# A helical minibinder on the surface of a nucleotidyltransferase

The surface covered by this binder belongs to a nucleotidyltransferase from Pseudomonadota. It comprises a helix with exposed hydrophobic side chains, neighbouring strands bearing aspartates, and a loop containing two prolines and a lysine. The binder, 64 residues long, lays two helices and their connecting loop across it.

Target sequence: MRPSVAINLKRAAVRELANRFHTANPRIFGSVLHGTDQDGSDLDVLVDALPGTTLFDLGGLQAELEDLLGVRVDVLTPGDLPPKIRDRVLAEAQPV

Starting binder: LLEKLIAFYQFNNYFISLVQKGLKLVKDFDDGDHADENKKILMRIIRTFISEAKPAIASIKRDL

In silico complex, binder last:
Amino acid sequence: MRPSVAINLKRAAVRELANRFHTANPRIFGSVLHGTDQDGSDLDVLVDALPGTTLFDLGGLQAELEDLLGVRVDVLTPGDLPPKIRDRVLAEAQPV
Amino acid sequence: LLEKLIAFYQFNNYFISLVQKGLKLVKDFDDGDHADENKKILMRIIRTFISEAKPAIASIKRDL
């Protein structure tokens, strides 16, 4: 299943998982944003880490999103983006 | 004990995926001049991993 199809079916559940794992503003970027995703493509998800959020929280979120959506998911925060492209990715990313 | 081991596996897996994804993003958008910036991102990720791994390992050891 294409990641774009999977996330469109489950947007509310994705938002609920983000909240459960202490993150905010789940957004998509990359191939799903541009409509170039294929079967086997990763879903790129950008979240804001709230105060106190850990790599354990983010790793749990990534695992639960993969189980929920049935596709590979990469969860990133803005600080994980290369500085050269950070502002552009933040401006282009679309809310889940 | 099992829940802690599963969480630690997910934590390690996330660390690996985060490093791999970060390096891929850099290569896709880098002209070679951003090695210092990429090093700073990687160093932050490593430091965060170590700081969180130590108490998690101690907690697992206490359950053994």
């Amino acid at each position: 299943m294409r990641p774009s199809v999977a996330i469109n079916l489950k947007r509310a559940a994705v938002r609920e998982l983000a909240n459960r794992f202490h993150t905010a503003n789940p957004r998509i970027f990359g191939s799903v944003l541009h409509g170039t995703d294929q079967d086997g493509s990763d879903l790129d998800v950008l979240v804001d880490a709230l105060p106190g959020t850990t790599l354990f929280d983010l790793g749990g979120l990534q695992a639960e999103l993969e189980d929920l959506l049935g596709v590979r998911v990469d969860v990133l925060t803005p600080g994980d983006l290369p500085p050269k492209i950070r502002d552009r990715v933040l401006a282009e990313a679309q809310p889940v | 004990l099992l829940e802690k081991l599963i969480a630690f596996y997910q934590f390690n897996n996330y660390f690996i995926s985060l490093v791999q994804k970060g390096l891929k993003l850099v290569k896709d958008f880098d002209d070679g001049d951003h090695a210092d910036e990429n090093k700073k991102i990687l160093m932050r990720i490593i430091r965060t991993f170590i700081s969180e791994a130590k108490p998690a390992i101690a907690s697992i050891k206490r359950d053994l």

All structures and binding changes described here are computed predictions, not experimental observations. Each design makes substitutions in the running best, initially the starting binder. Residues belong to the binder unless assigned to the target.

## The proline loop and the start of the target helix

F29N — predicted call: far better. Like the phenylalanine, Asn29 at the end of the first helix touches target Ile85 and makes a backbone hydrogen bond to target Lys84. His34 gains contact with target Pro83, and Ile41 with target Asp80, so the smaller side chain may let this region settle closer. This design becomes the running best.

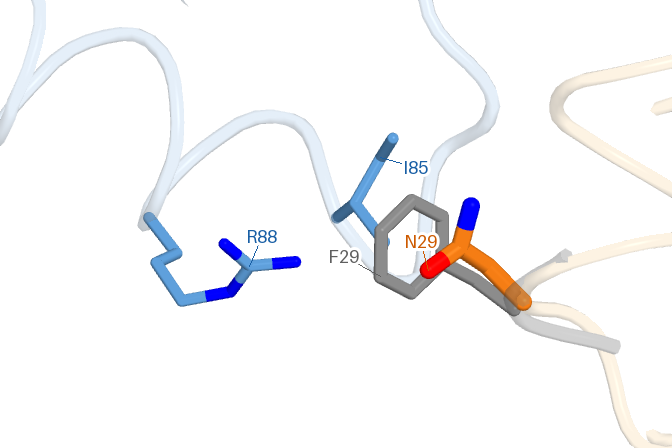
F29N beside target Ile85 and Arg88, with the old side chain gray, the new one orange and target residues blue. Here and below, any dashes link polar atoms that lie close in one sampled model; the text follows the consensus of the predictions, so the two can differ.

Introducing E52R is predicted to lower binding sharply. Glu52, on the second helix, lies against target Thr54, Leu55 and Phe56 and hydrogen-bonds to the Leu55 backbone. With arginine, the binder cannot be placed reliably. The start of a helix exposes backbone NH groups, which probably suit an acceptor far better than a positively charged donor.

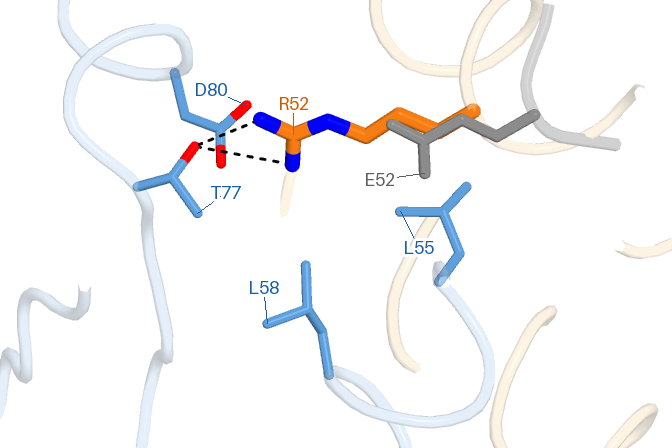
E52R near target Leu55 and Asp80, with the old binder overlaid on the new pose.

Summary for L18A, H34Y, R44G and E52D: a large predicted setback. Ala18 and Gly44 let go of target Asp80, and Tyr34 touches target Lys84 but no longer Pro83. Asp52 keeps the backbone hydrogen bond while losing its packing against target Leu55. No single loss can be blamed.

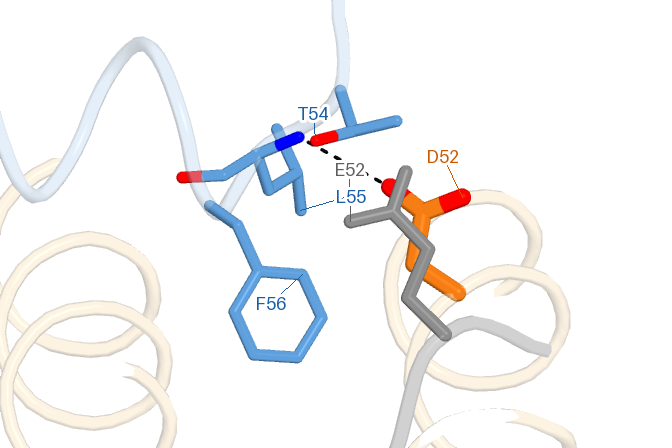
E52D beside target Thr54, Leu55 and Phe56.

E52Q — predicted call: worse. Glutamine preserves the hydrogen bond to target Leu55 but loses target Phe56, and Lys21 loses its salt bridge to target Asp44. A neutral amide may complement the positive end of a helix less well than a carboxylate does.

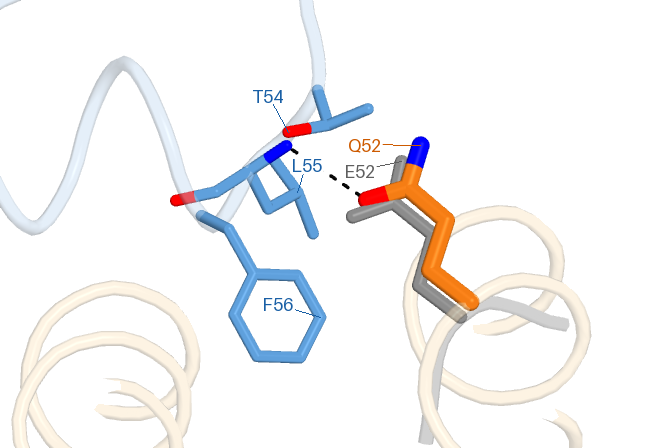
E52Q beside target Thr54, Leu55 and Phe56.

Introducing E37I is expected to lower binding. Either side chain, early in the second helix, rests on target Pro83. The cost may be indirect, since Asp31 loses its salt bridge to target Lys84 and Ile41 leaves target Asp80, although some new contacts form nearby.

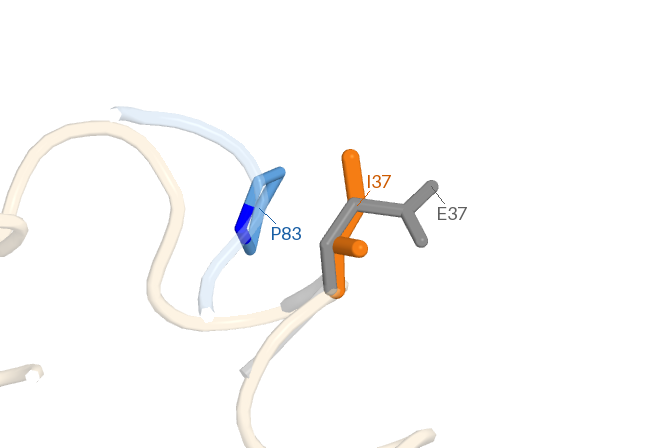
E37I beside target Pro83.

## The hydrophobic patch and the acidic strands

Summary for F11A, S17R, N29H and E52Q: a predicted setback. Arg17 trades a hydrogen bond with target Gln62 for salt bridges to target Glu66 and Asp74, but approaches the like charge of target Arg72. Ala11 and Gln52 lose packing against target Leu55, and His29 loses the bond to target Lys84. The new ion pairs apparently cannot offset these costs.

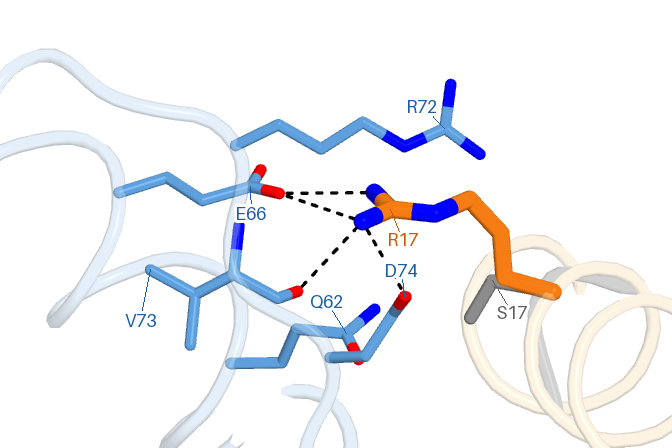
S17R among target Gln62, Glu66, Arg72 and Asp74.

E3K, G22F, S51E and E52Q — predicted call: better. Phe22, on the first helix, reaches target Pro82, where glycine offered nothing. Lys3 and Glu51 make no lasting contact, and Gln52 keeps its backbone hydrogen bond. Because E52Q alone is unfavourable, the gain probably comes from its companions. An aromatic ring against proline is a plausible source, though it is not tested separately. All four substitutions join Asn29 in the running best.

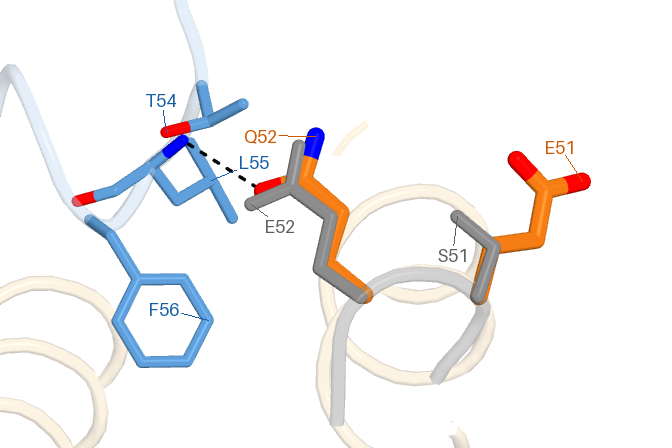
E52Q and S51E with target Thr54, Leu55 and Phe56.

Introducing F11D, Y14L, K21D and I41R is predicted to lower binding greatly, and no dependable binding arrangement emerges. In the running best, Phe11 covers target Leu55 and Phe56, Tyr14 lies between the target's helix and strand, Lys21 pairs with target Asp44 and Asp74, and Ile41 touches target Pro83. Placing charges on nonpolar surfaces and an acid opposite acids could each contribute.

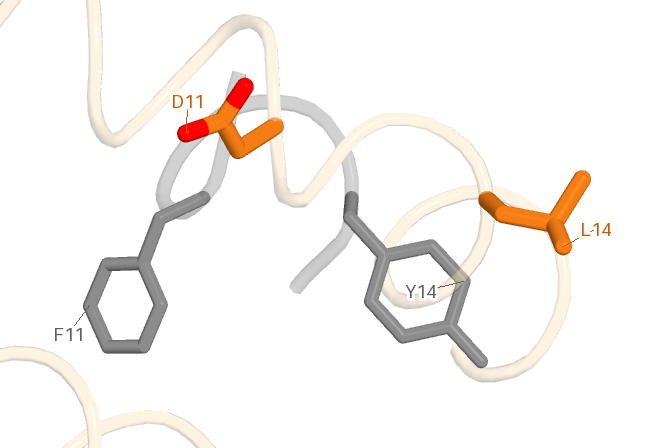
Y14L and F11D, with the old binder overlaid on the new pose.

Summary for Q52H: a computed setback. Histidine touches target Thr54, Leu55 and now Phe56, but forfeits the hydrogen bond to the Leu55 backbone. Ser17 also loses its hydrogen bond, which in the running best goes to target Asp74. At position 52, a well-placed acceptor seems to matter more than extra packing.

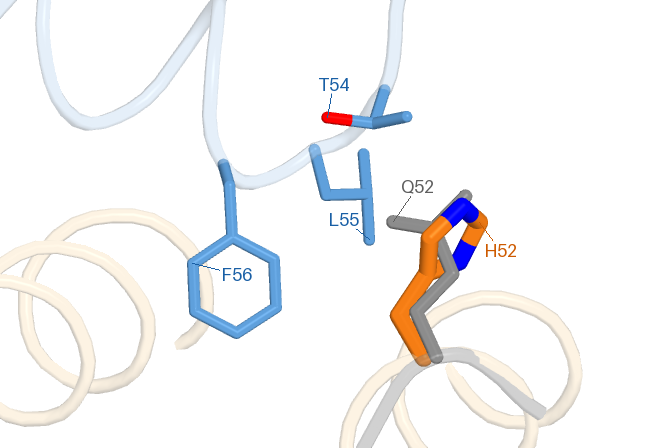
Q52H beside target Thr54, Leu55 and Phe56.

F11W — predicted call: far worse. Tryptophan, on the first helix, meets the same target Leu55 and Phe56, while Ser17 loses its bond to target Asp74. The larger ring may displace the helix, but the contacts do not explain so large a penalty.

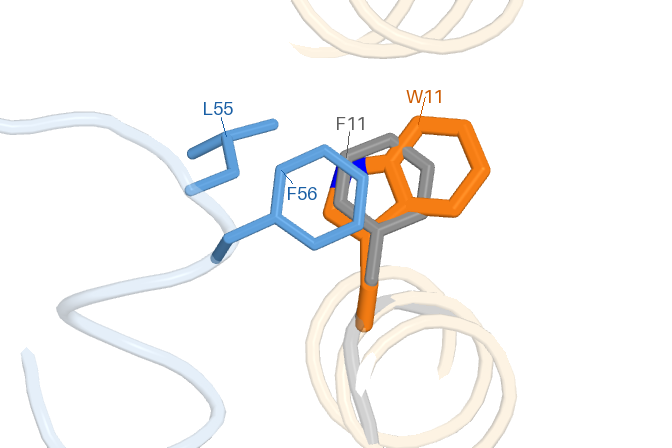
F11W beside target Leu55 and Phe56.

Introducing F11V, S17Q, L18R and H34Q is expected to weaken binding markedly. Val11 retains both hydrophobic partners, Gln17 hydrogen-bonds to target Gln62 and Asp74, and Arg18 forms a salt bridge with target Asp80. Gln34, however, only grazes target Pro83 and Lys84. The added polar contacts may be poor compensation for two lost rings.

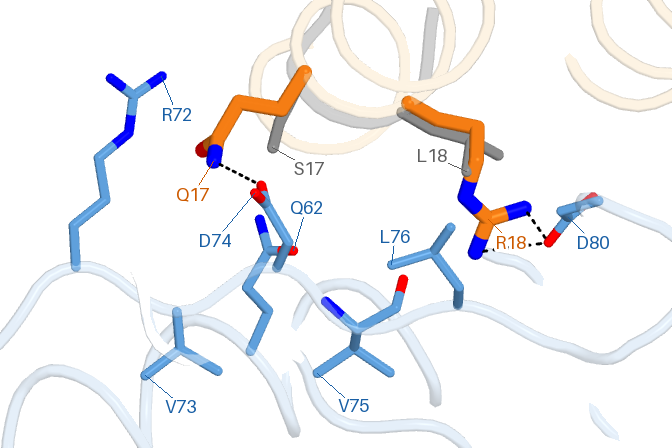
L18R and S17Q with target Gln62, Asp74, Leu76 and Asp80.

## Charged and polar contacts across the interface

Summary for D33S: a neutral change in the prediction. Asp33, in the binder's loop, forms a salt bridge with target Lys84, which serine scarcely reaches. An ion pair on a flexible edge competes with water and is probably worth little. The running best keeps Asp33.

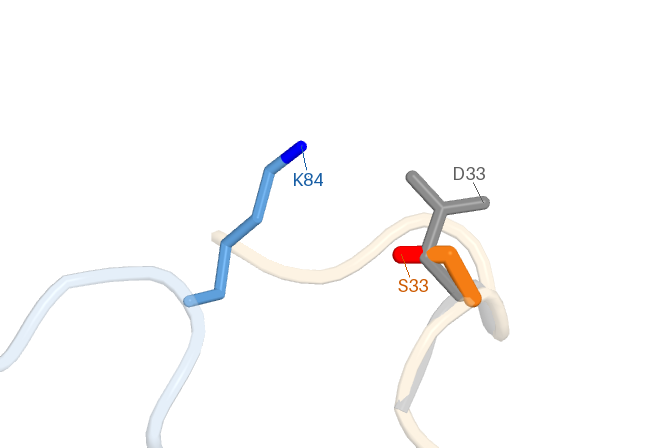
D33S beside target Lys84.

K21Y — predicted call: far worse. Lys21 extends from the first helix along target Leu76 to bridge target Asp44 and Asp74. With tyrosine, the binder has no reliable placement. A bulky neutral ring cannot balance two carboxylates, which suggests that this charge pairing is an anchor.

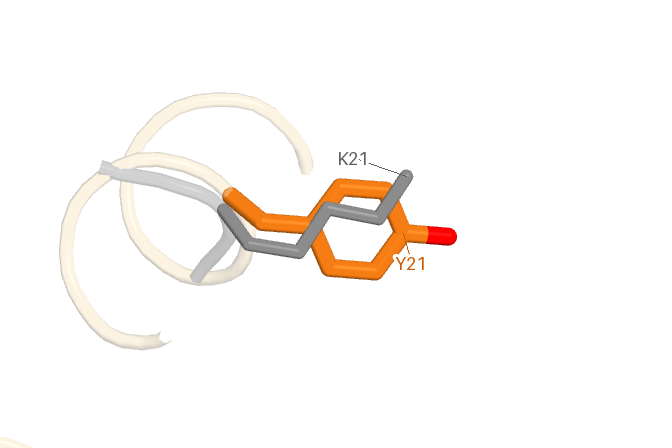
K21Y, with the old binder overlaid on the new pose.

Introducing D30A, I45R, F49V and A56G is predicted to lower binding substantially. Ala30 makes a backbone bond to target Lys84, Arg45 pairs with target Asp80, and both Arg45 and Val49 touch target Leu55. Against this, Gly56 loses target Phe56, and Asp33 and His34 each lose a contact with the target loop. Glycine may also loosen the second helix, but the effects cannot be separated.

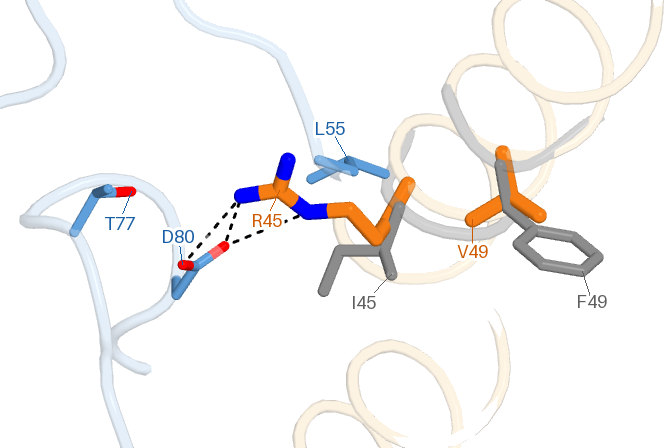
I45R and F49V with target Leu55, Thr77 and Asp80.

Summary for Y14S, S17K, K21N and Q52L: a large predicted setback, with no trustworthy model of the complex. The design removes the ring of Tyr14, the hydroxyl of Ser17, the charge of Lys21 and the amide of Gln52. Several attachments to the target's helix and strands probably fail together.

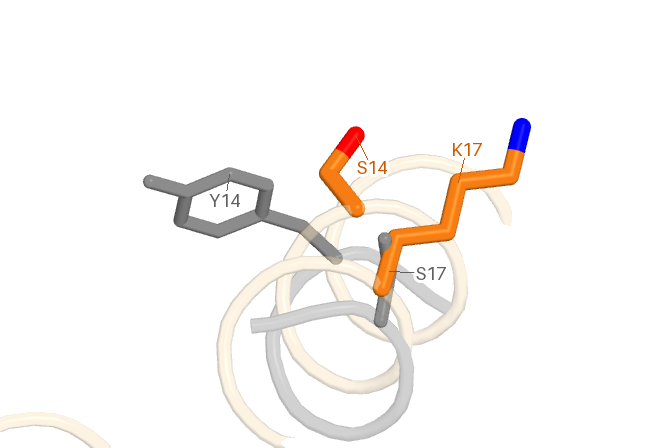
Y14S and S17K, with the old binder overlaid on the new pose.

N29E — predicted call: no real difference. Glu29 stays against target Ile85 and adds a salt bridge to target Arg88, while Asp31 gains one to target Lys84. Peripheral ion pairs again appear to add little, and Asn29 is retained.

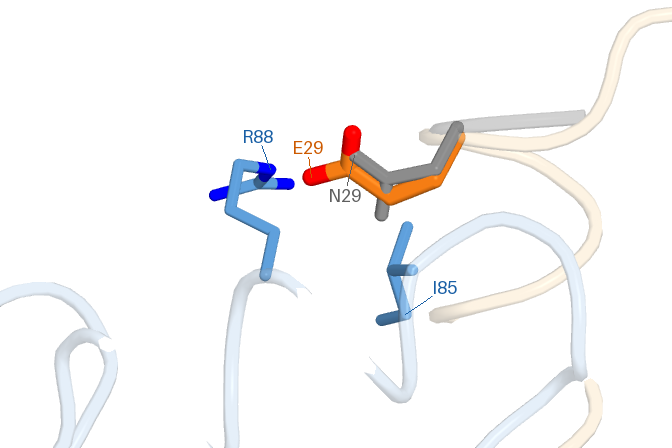
N29E beside target Ile85 and Arg88.

Introducing Y14F, F22R, V26G and R44Y is expected to lower binding steeply. Phe14 keeps the packing against target Leu55, Leu58, Gly59, Gln62 and Val75, but lacks the hydroxyl that bonds to the Val75 backbone. Arg22 still touches target Pro82 and bonds to the target Asp80 backbone, whereas Gly26 nearly loses that proline and Tyr44 releases target Gly79 and Asp80. The missing hydroxyl is only one of several possible causes.

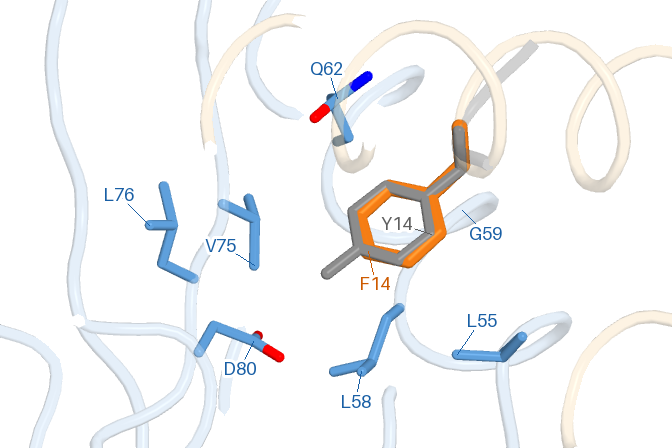
Y14F among target Leu55, Leu58, Gly59, Gln62 and Val75.

Summary for R44H: a neutral change, as computed. Arg44, on the second helix, bonds to the backbone of target Gly79 and pairs with target Asp80, and histidine holds on to neither. These contacts therefore seem dispensable, which casts suspicion on the other substitutions in the earlier designs that replace Arg44. The running best is unchanged.

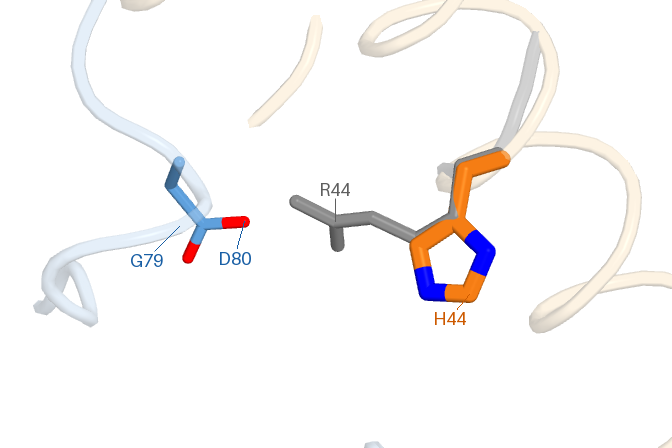
R44H beside target Gly79 and Asp80.

## The interface as a whole

The best design overall carries E3K, G22F, F29N, S51E and E52Q. It is predicted to bind far better than the starting binder, and its interface is modelled with confidence.

Final binder: LLKKLIAFYQFNNYFISLVQKFLKLVKDNDDGDHADENKKILMRIIRTFIEQAKPAIASIKRDL

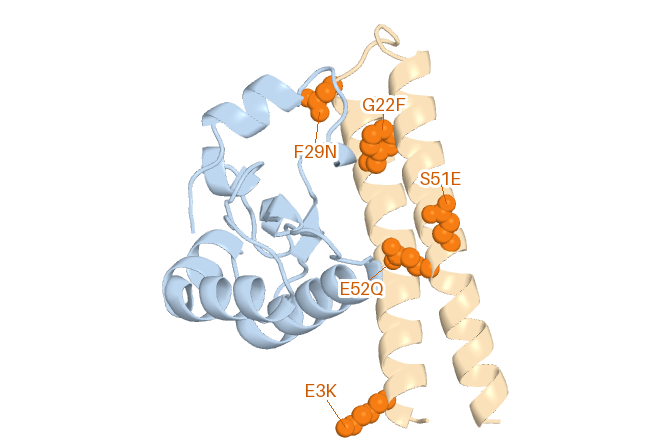
The final complex, with the target pale blue, the binder pale orange and side chains that differ from the start as orange spheres.

Along the first helix, the predictions favour phenylalanine at position 11 against target Leu55 and Phe56, and lysine at 21 between target Asp44 and Asp74. Tyr14 appears central as well, combining broad packing with a backbone hydrogen bond, although it is only ever replaced alongside other residues. On the second helix, they favour an acceptor at 52 for the backbone of target Leu55. Glutamate does better than glutamine in direct comparison, even though the final binder carries glutamine.

At the target's proline loop, the predictions favour asparagine or glutamate over phenylalanine at 29, glutamate over isoleucine at 37, and probably an aromatic ring at 22. Salt bridges from positions 29, 33 and 44 appear optional. The predictions argue against tryptophan at 11, tyrosine at 21, and arginine or histidine at 52, and more generally against giving up hydrophobic packing or backbone hydrogen bonds in exchange for extra salt bridges.